The target is a MarR family transcriptional regulator from Lachnospiraceae. Its binding site is mostly helical, with a hydrophobic patch bordered by charged side chains and a short loop. The binder is a 67-residue miniprotein with three helices. The structures and binding effects described here are plausible, but all are computed predictions, not measurements.

Target sequence: MKERSIRIKMEKDDSLHGKFVQLTHLYYRNTFKILSETGIHPKQIPLLILLDKRDGMSQKEISEELHISAPTVAVSMKRMEKAGIIERRNDEHDQRMVRIYLTAQGKEMIEKSRKCVEENEKMVFSGFSESEMCLMKRFFDQMIKNLGGDDKHHCCM

Starting binder: MTLEELTEFYEAFMRFAEDFASEASSLKGLFDARLLFSVAHNFGEKLEEVLRGEMTLEEFEAFILDI

The first candidate changes aspartate 32 to isoleucine and leucine 51 to glutamine, and predicted affinity turns out lower. Binder Asp32 originally touches target Ile49 and forms a salt bridge with Arg114, despite sitting near the like-charged Asp52. Binder Leu51 has no stable target contact. The variant cannot be placed reliably, and neither substitution can be blamed alone.

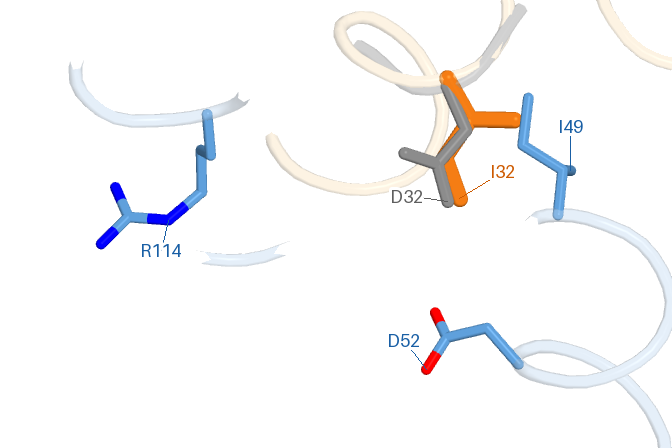
Aspartate 32 to isoleucine, with the old side chain gray, the new one orange, and target Ile49, Asp52 and Arg114 blue. The close-ups each come from a single predicted structure, whose polar contacts are dashed; the description keeps to bonds found in a majority of the models.

Modelling phenylalanine 43 to tyrosine suggests better binding. Either ring, on the binder's second helix, rests against target Lys43. Binder Asp66 gains a backbone hydrogen bond to that lysine, which may help, while binder Phe9 leaves target Ile68. Tyr43 is carried forward.

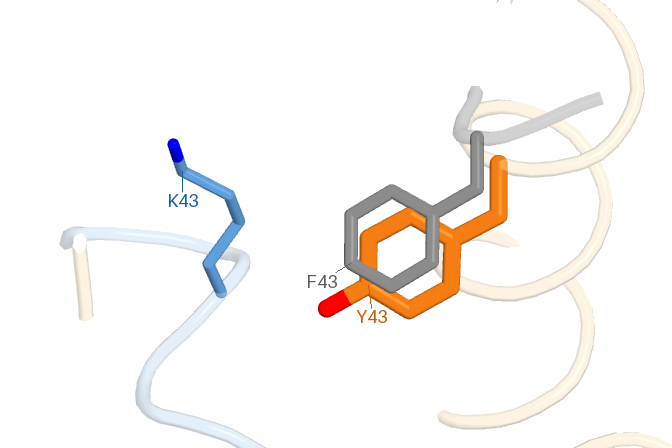
Phenylalanine 43 to tyrosine, beside target Lys43.

Swapped into the best design so far, tyrosine 43 to leucine is predicted to impair binding severely. No dependable bound structure emerges. A broad aromatic ring probably supports the long side chain of target Lys43 better than branched leucine does.

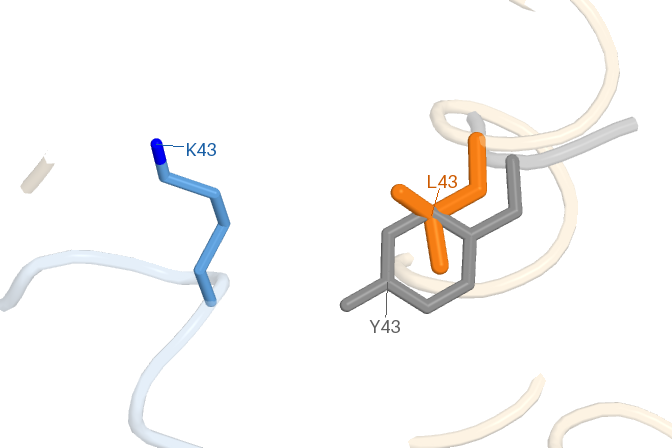
Tyrosine 43 to leucine, beside target Lys43.

Computed affinity after changing leucine 35 to alanine and glutamate 45 to valine is far lower. Binder Leu35 had nestled among target Leu35, Ile45, Ile49, Ser113, Arg114 and Val117, while binder Glu45 hydrogen bonded to target His25. Either loss could matter, and the variant's position is uncertain.

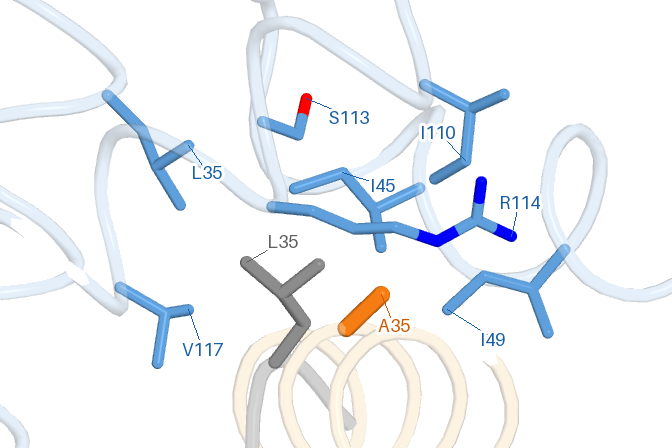
Leucine 35 to alanine, overlaid on the earlier pose near target Leu35, Ile45, Ile49 and Val117.

Modelling leucine 35 to tryptophan suggests much poorer binding. There is no convincing complex to inspect, but the bulky double ring is probably too large for the space leucine fills between target Ile45, Ile49 and Val117.

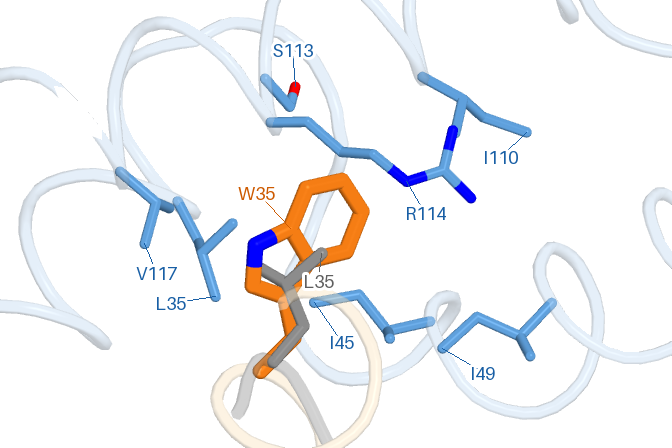
Leucine 35 to tryptophan, among target Leu35, Ile45, Ile49 and Val117.

Changing glutamate 54 to tryptophan weakens predicted binding. This binder loop position goes from no lasting contact to grazing target Arg4. Elsewhere, packing shifts and hydrogen bonds to target Tyr28 and Lys43 disappear, which may explain the decline.

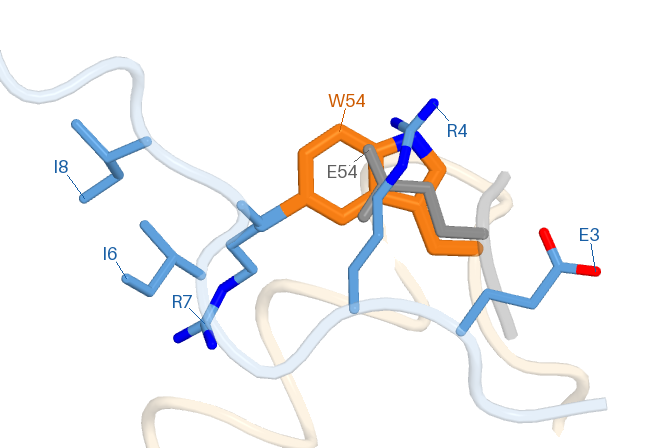
Glutamate 54 to tryptophan, near target Arg4 and Arg7.

With alanine 12 to tyrosine and phenylalanine 63 to tyrosine, predicted affinity turns out far higher. On the binder's first helix, Ala12 touched only target His67. Tyr12 lies against target Glu65, Leu66 and His67 and hydrogen bonds to the backbone of Glu64 and Glu65. Binder Tyr63 keeps phenylalanine's packing and backbone hydrogen bond with target Lys43. The new contacts cluster at position 12, but neither substitution is tested alone. Both are kept.

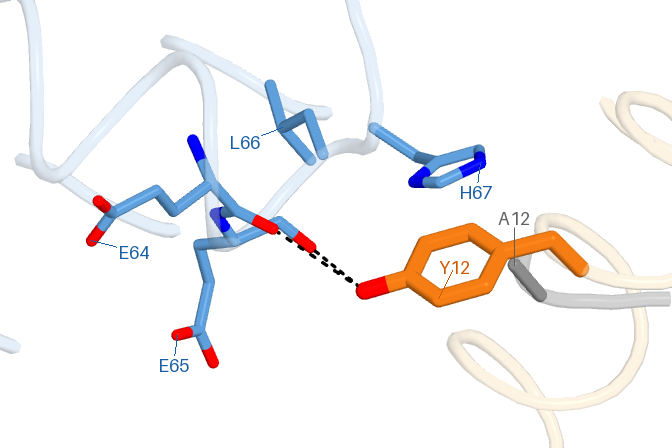
Alanine 12 to tyrosine, beside target Glu64, Glu65, Leu66 and His67.

Calculations on histidine 41 to arginine with tyrosine 63 to histidine point to much poorer binding. Binder His41 had hydrogen bonded to target His25 and leaned on Tyr28, while binder Tyr63 lay against target Lys43. Arginine lacks a ring and histidine offers a smaller one than tyrosine, so both sites may suffer, though no reliable structure shows this.

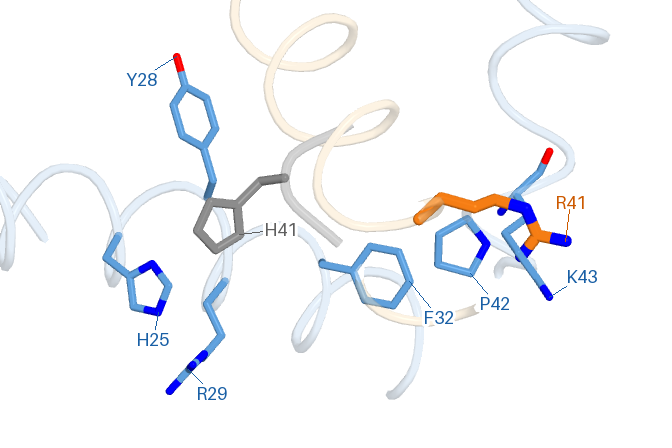
Histidine 41 to arginine, overlaid on the earlier pose near target His25, Tyr28 and Arg29.

Placed in the best design so far, lysine 28 to leucine sharply impairs predicted binding. Binder Lys28 forms a salt bridge with target Asp52 and touches the like-charged Arg114. The variant has no clear placement, but leucine cannot make that bridge, a likely cost.

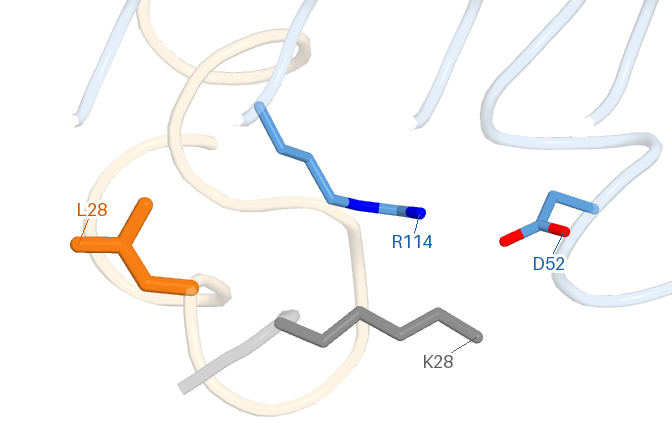
Lysine 28 to leucine, overlaid on the earlier pose beside target Asp52 and Arg114.

Expected affinity following aspartate 19 to arginine is higher. The aspartate, on the first helix, had no steady partner, whereas arginine reaches target Glu65 to form a salt bridge. That pairing seems to outweigh the loss of binder Tyr12's hydrogen bond to target Glu64. Arg19 stays.

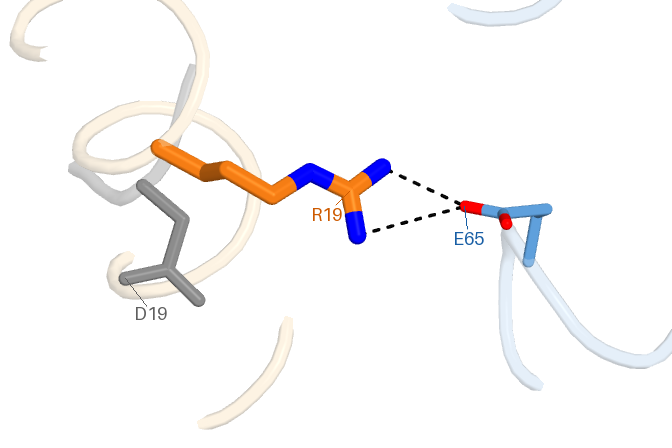
Aspartate 19 to arginine, beside target Glu65.

Modelling leucine 30 to proline suggests far poorer binding. Binder Leu30 makes no consistent target contact, but it belongs to the second helix, which supplies much of the interface. Proline lacks the backbone hydrogen a helix needs and probably distorts it. No trustworthy pose results.

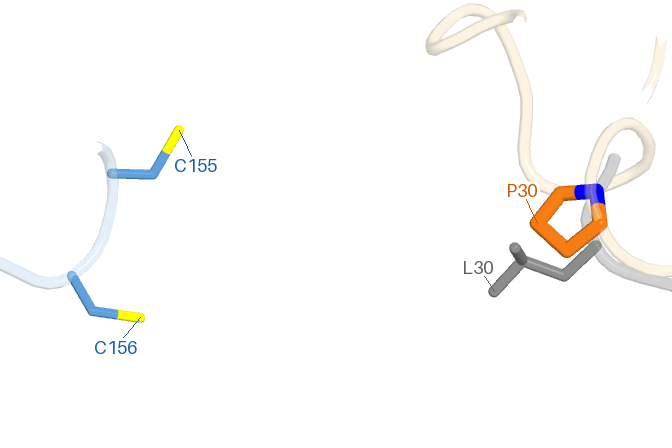
Leucine 30 to proline, with target Cys155 and Cys156.

Introduced together, leucine 30 to methionine and tyrosine 63 to isoleucine reduce predicted binding. Position 30 still has no regular partner. Binder Ile63 only brushes target Lys43, and the backbone hydrogen bonds from binder positions 63 and 66 to that lysine vanish. This hints that the ring matters, without ruling out an effect of methionine.

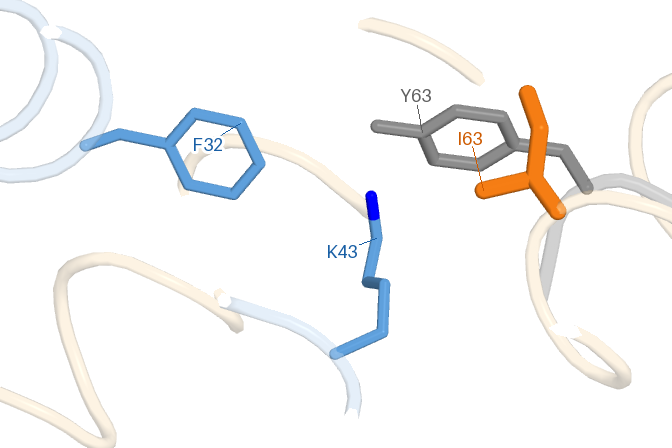
Tyrosine 63 to isoleucine, near target Phe32 and Lys43.

Predicted affinity after alanine 21 to histidine is about the same. Neither side chain engages the target consistently, which fits the neutral result despite small packing changes elsewhere. The binder keeps Ala21.

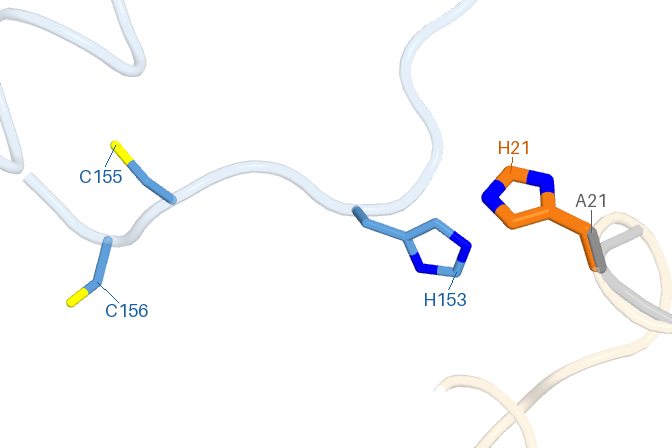
Alanine 21 to histidine, with target His153, Cys155 and Cys156.

Modelling leucine 35 to alanine on its own suggests poorer binding. Alanine retains target Ile45 but no longer reaches Leu35, Ser113, Arg114 or Val117, presumably leaving the pocket underfilled. The drop is milder than when binder Glu45 changed too, although the surrounding design also differs.

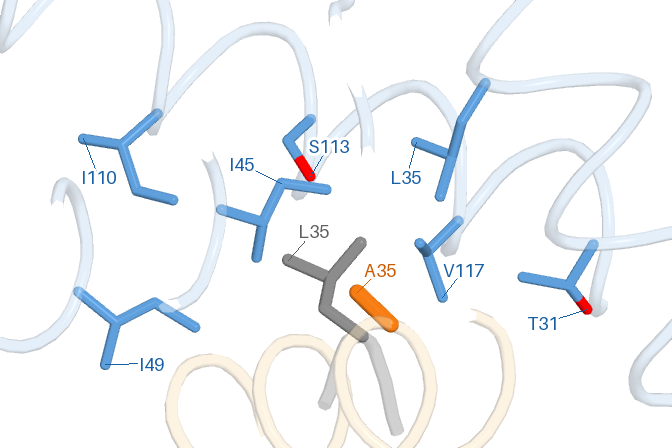
Leucine 35 to alanine, among target Leu35, Ile45, Ser113 and Val117.

Swapped into the best design so far, leucine 35 to tyrosine and valine 39 to phenylalanine greatly impair computed binding. Binder Leu35 had filled its pocket, and binder Val39 had touched target Pro42. Two larger rings may crowd this face, but the geometry is unresolved and their effects cannot be separated.

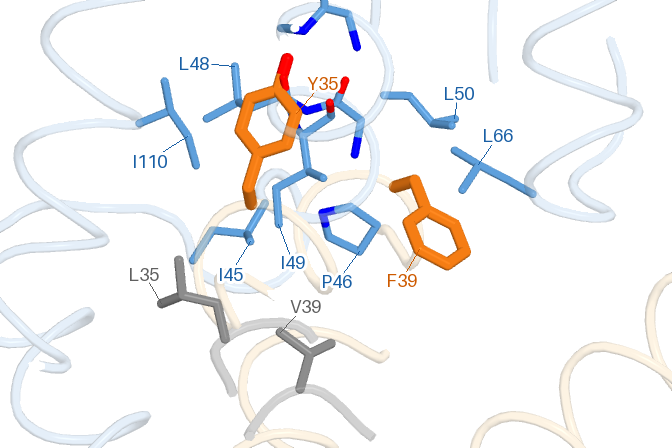
Leucine 35 to tyrosine and valine 39 to phenylalanine, overlaid on the earlier pose near target Ile45, Pro46 and Ile49.

After asparagine 42 to isoleucine and glutamate 48 to glutamine, modelled affinity comes out lower. Binder position 42 still meets target Phe32, and position 48 remains unengaged. Binder Val39 loses target Pro42, while polar contacts to target His25 and Lys43 appear. These mixed changes do not explain the result.

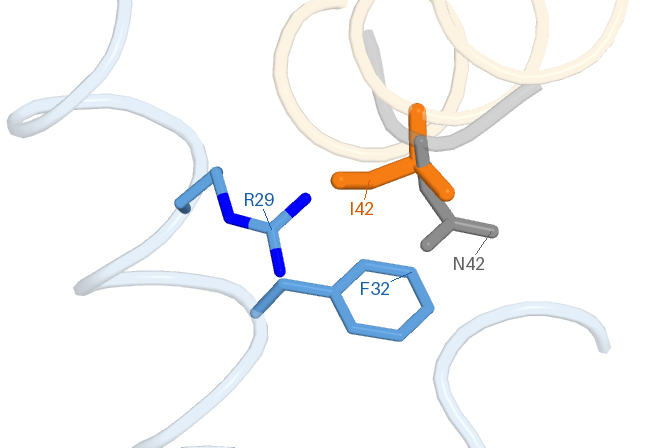
Asparagine 42 to isoleucine, near target Arg29 and Phe32.

The prediction for phenylalanine 31 to tryptophan is poorer binding. Tryptophan keeps the contacts with target Arg114, Val117 and Glu118 and adds Glu121, while binder Arg34 gains a hydrogen bond to target Tyr27. Nothing here accounts for the decline: more contact need not mean a better design.

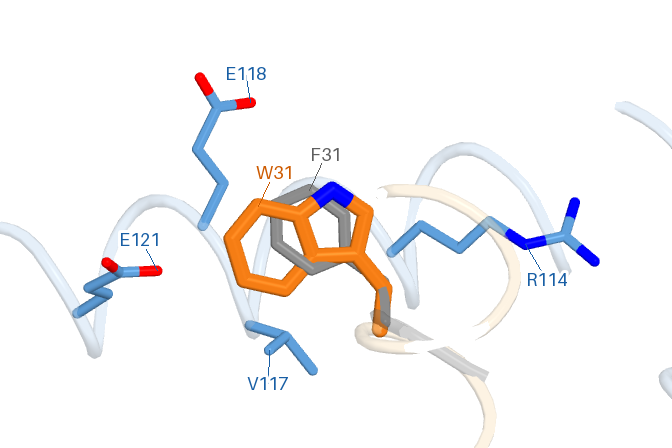
Phenylalanine 31 to tryptophan, beside target Arg114, Val117, Glu118 and Glu121.

Changing phenylalanine 13 to glutamine boosts predicted binding. The first helix trades packing against target Pro46 for a hydrogen bond to the backbone of target Leu66. Binder Val39 now covers that proline, and binder Ile67 reaches target Gln44, so the polar bond may come at little cost in packing. Gln13 is kept.

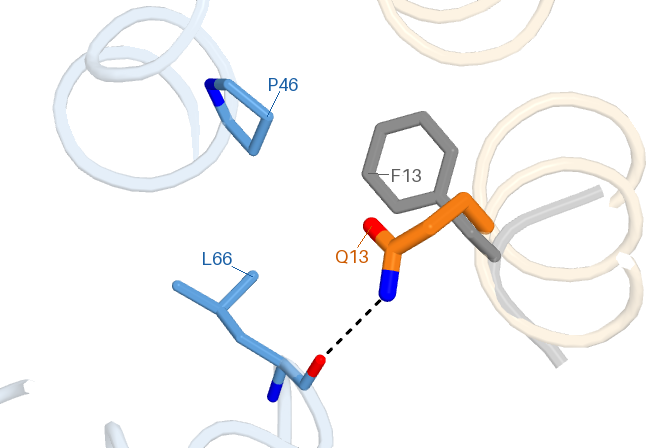
Phenylalanine 13 to glutamine, near target Pro46 and Leu66.

Computed affinity following lysine 28 to tyrosine is lower. Tyrosine still touches target Arg114 but loses the salt bridge to target Asp52, and target Lys53 switches partners from binder Glu23 to Asp32. As with leucine here, the missing positive charge is a plausible cause.

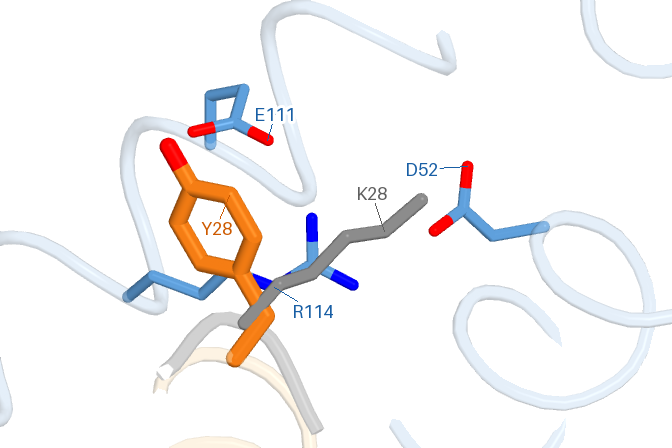
Lysine 28 to tyrosine, near target Asp52, Glu111 and Arg114.

The best design overall carries Tyr12, Gln13, Arg19, Tyr43 and Tyr63. It is predicted to bind far better than the start, with a confidently modelled interface.

Final binder: MTLEELTEFYEYQMRFAERFASEASSLKGLFDARLLFSVAHNYGEKLEEVLRGEMTLEEFEAYILDI

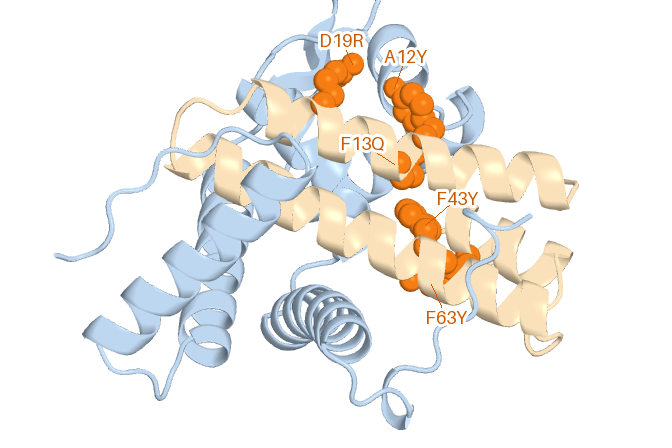
The final complex, with the target pale blue, the binder pale orange and side chains that differ from the start as orange spheres.

Against this target, the predictions favor a binder whose second helix sets a medium-sized hydrophobic residue, Leu35, among target Ile45, Ile49 and Val117, with phenylalanine preferred to tryptophan at binder position 31. Around target Lys43, they favor aromatic rings at binder positions 43 and 63. The first helix does best with side chains that hydrogen bond to the target's backbone, as Tyr12 and Gln13 do. Positive charges at binder positions 19 and 28 suit target Glu65 and Asp52, respectively.

The predictions argue against shrinking or greatly enlarging binder Leu35, removing the ring at 43 or the charge at 28, and putting proline in the second helix. Keeping binder Asp32, Val39, His41, Asn42 and Glu45 also looks prudent, though that evidence comes only from paired substitutions.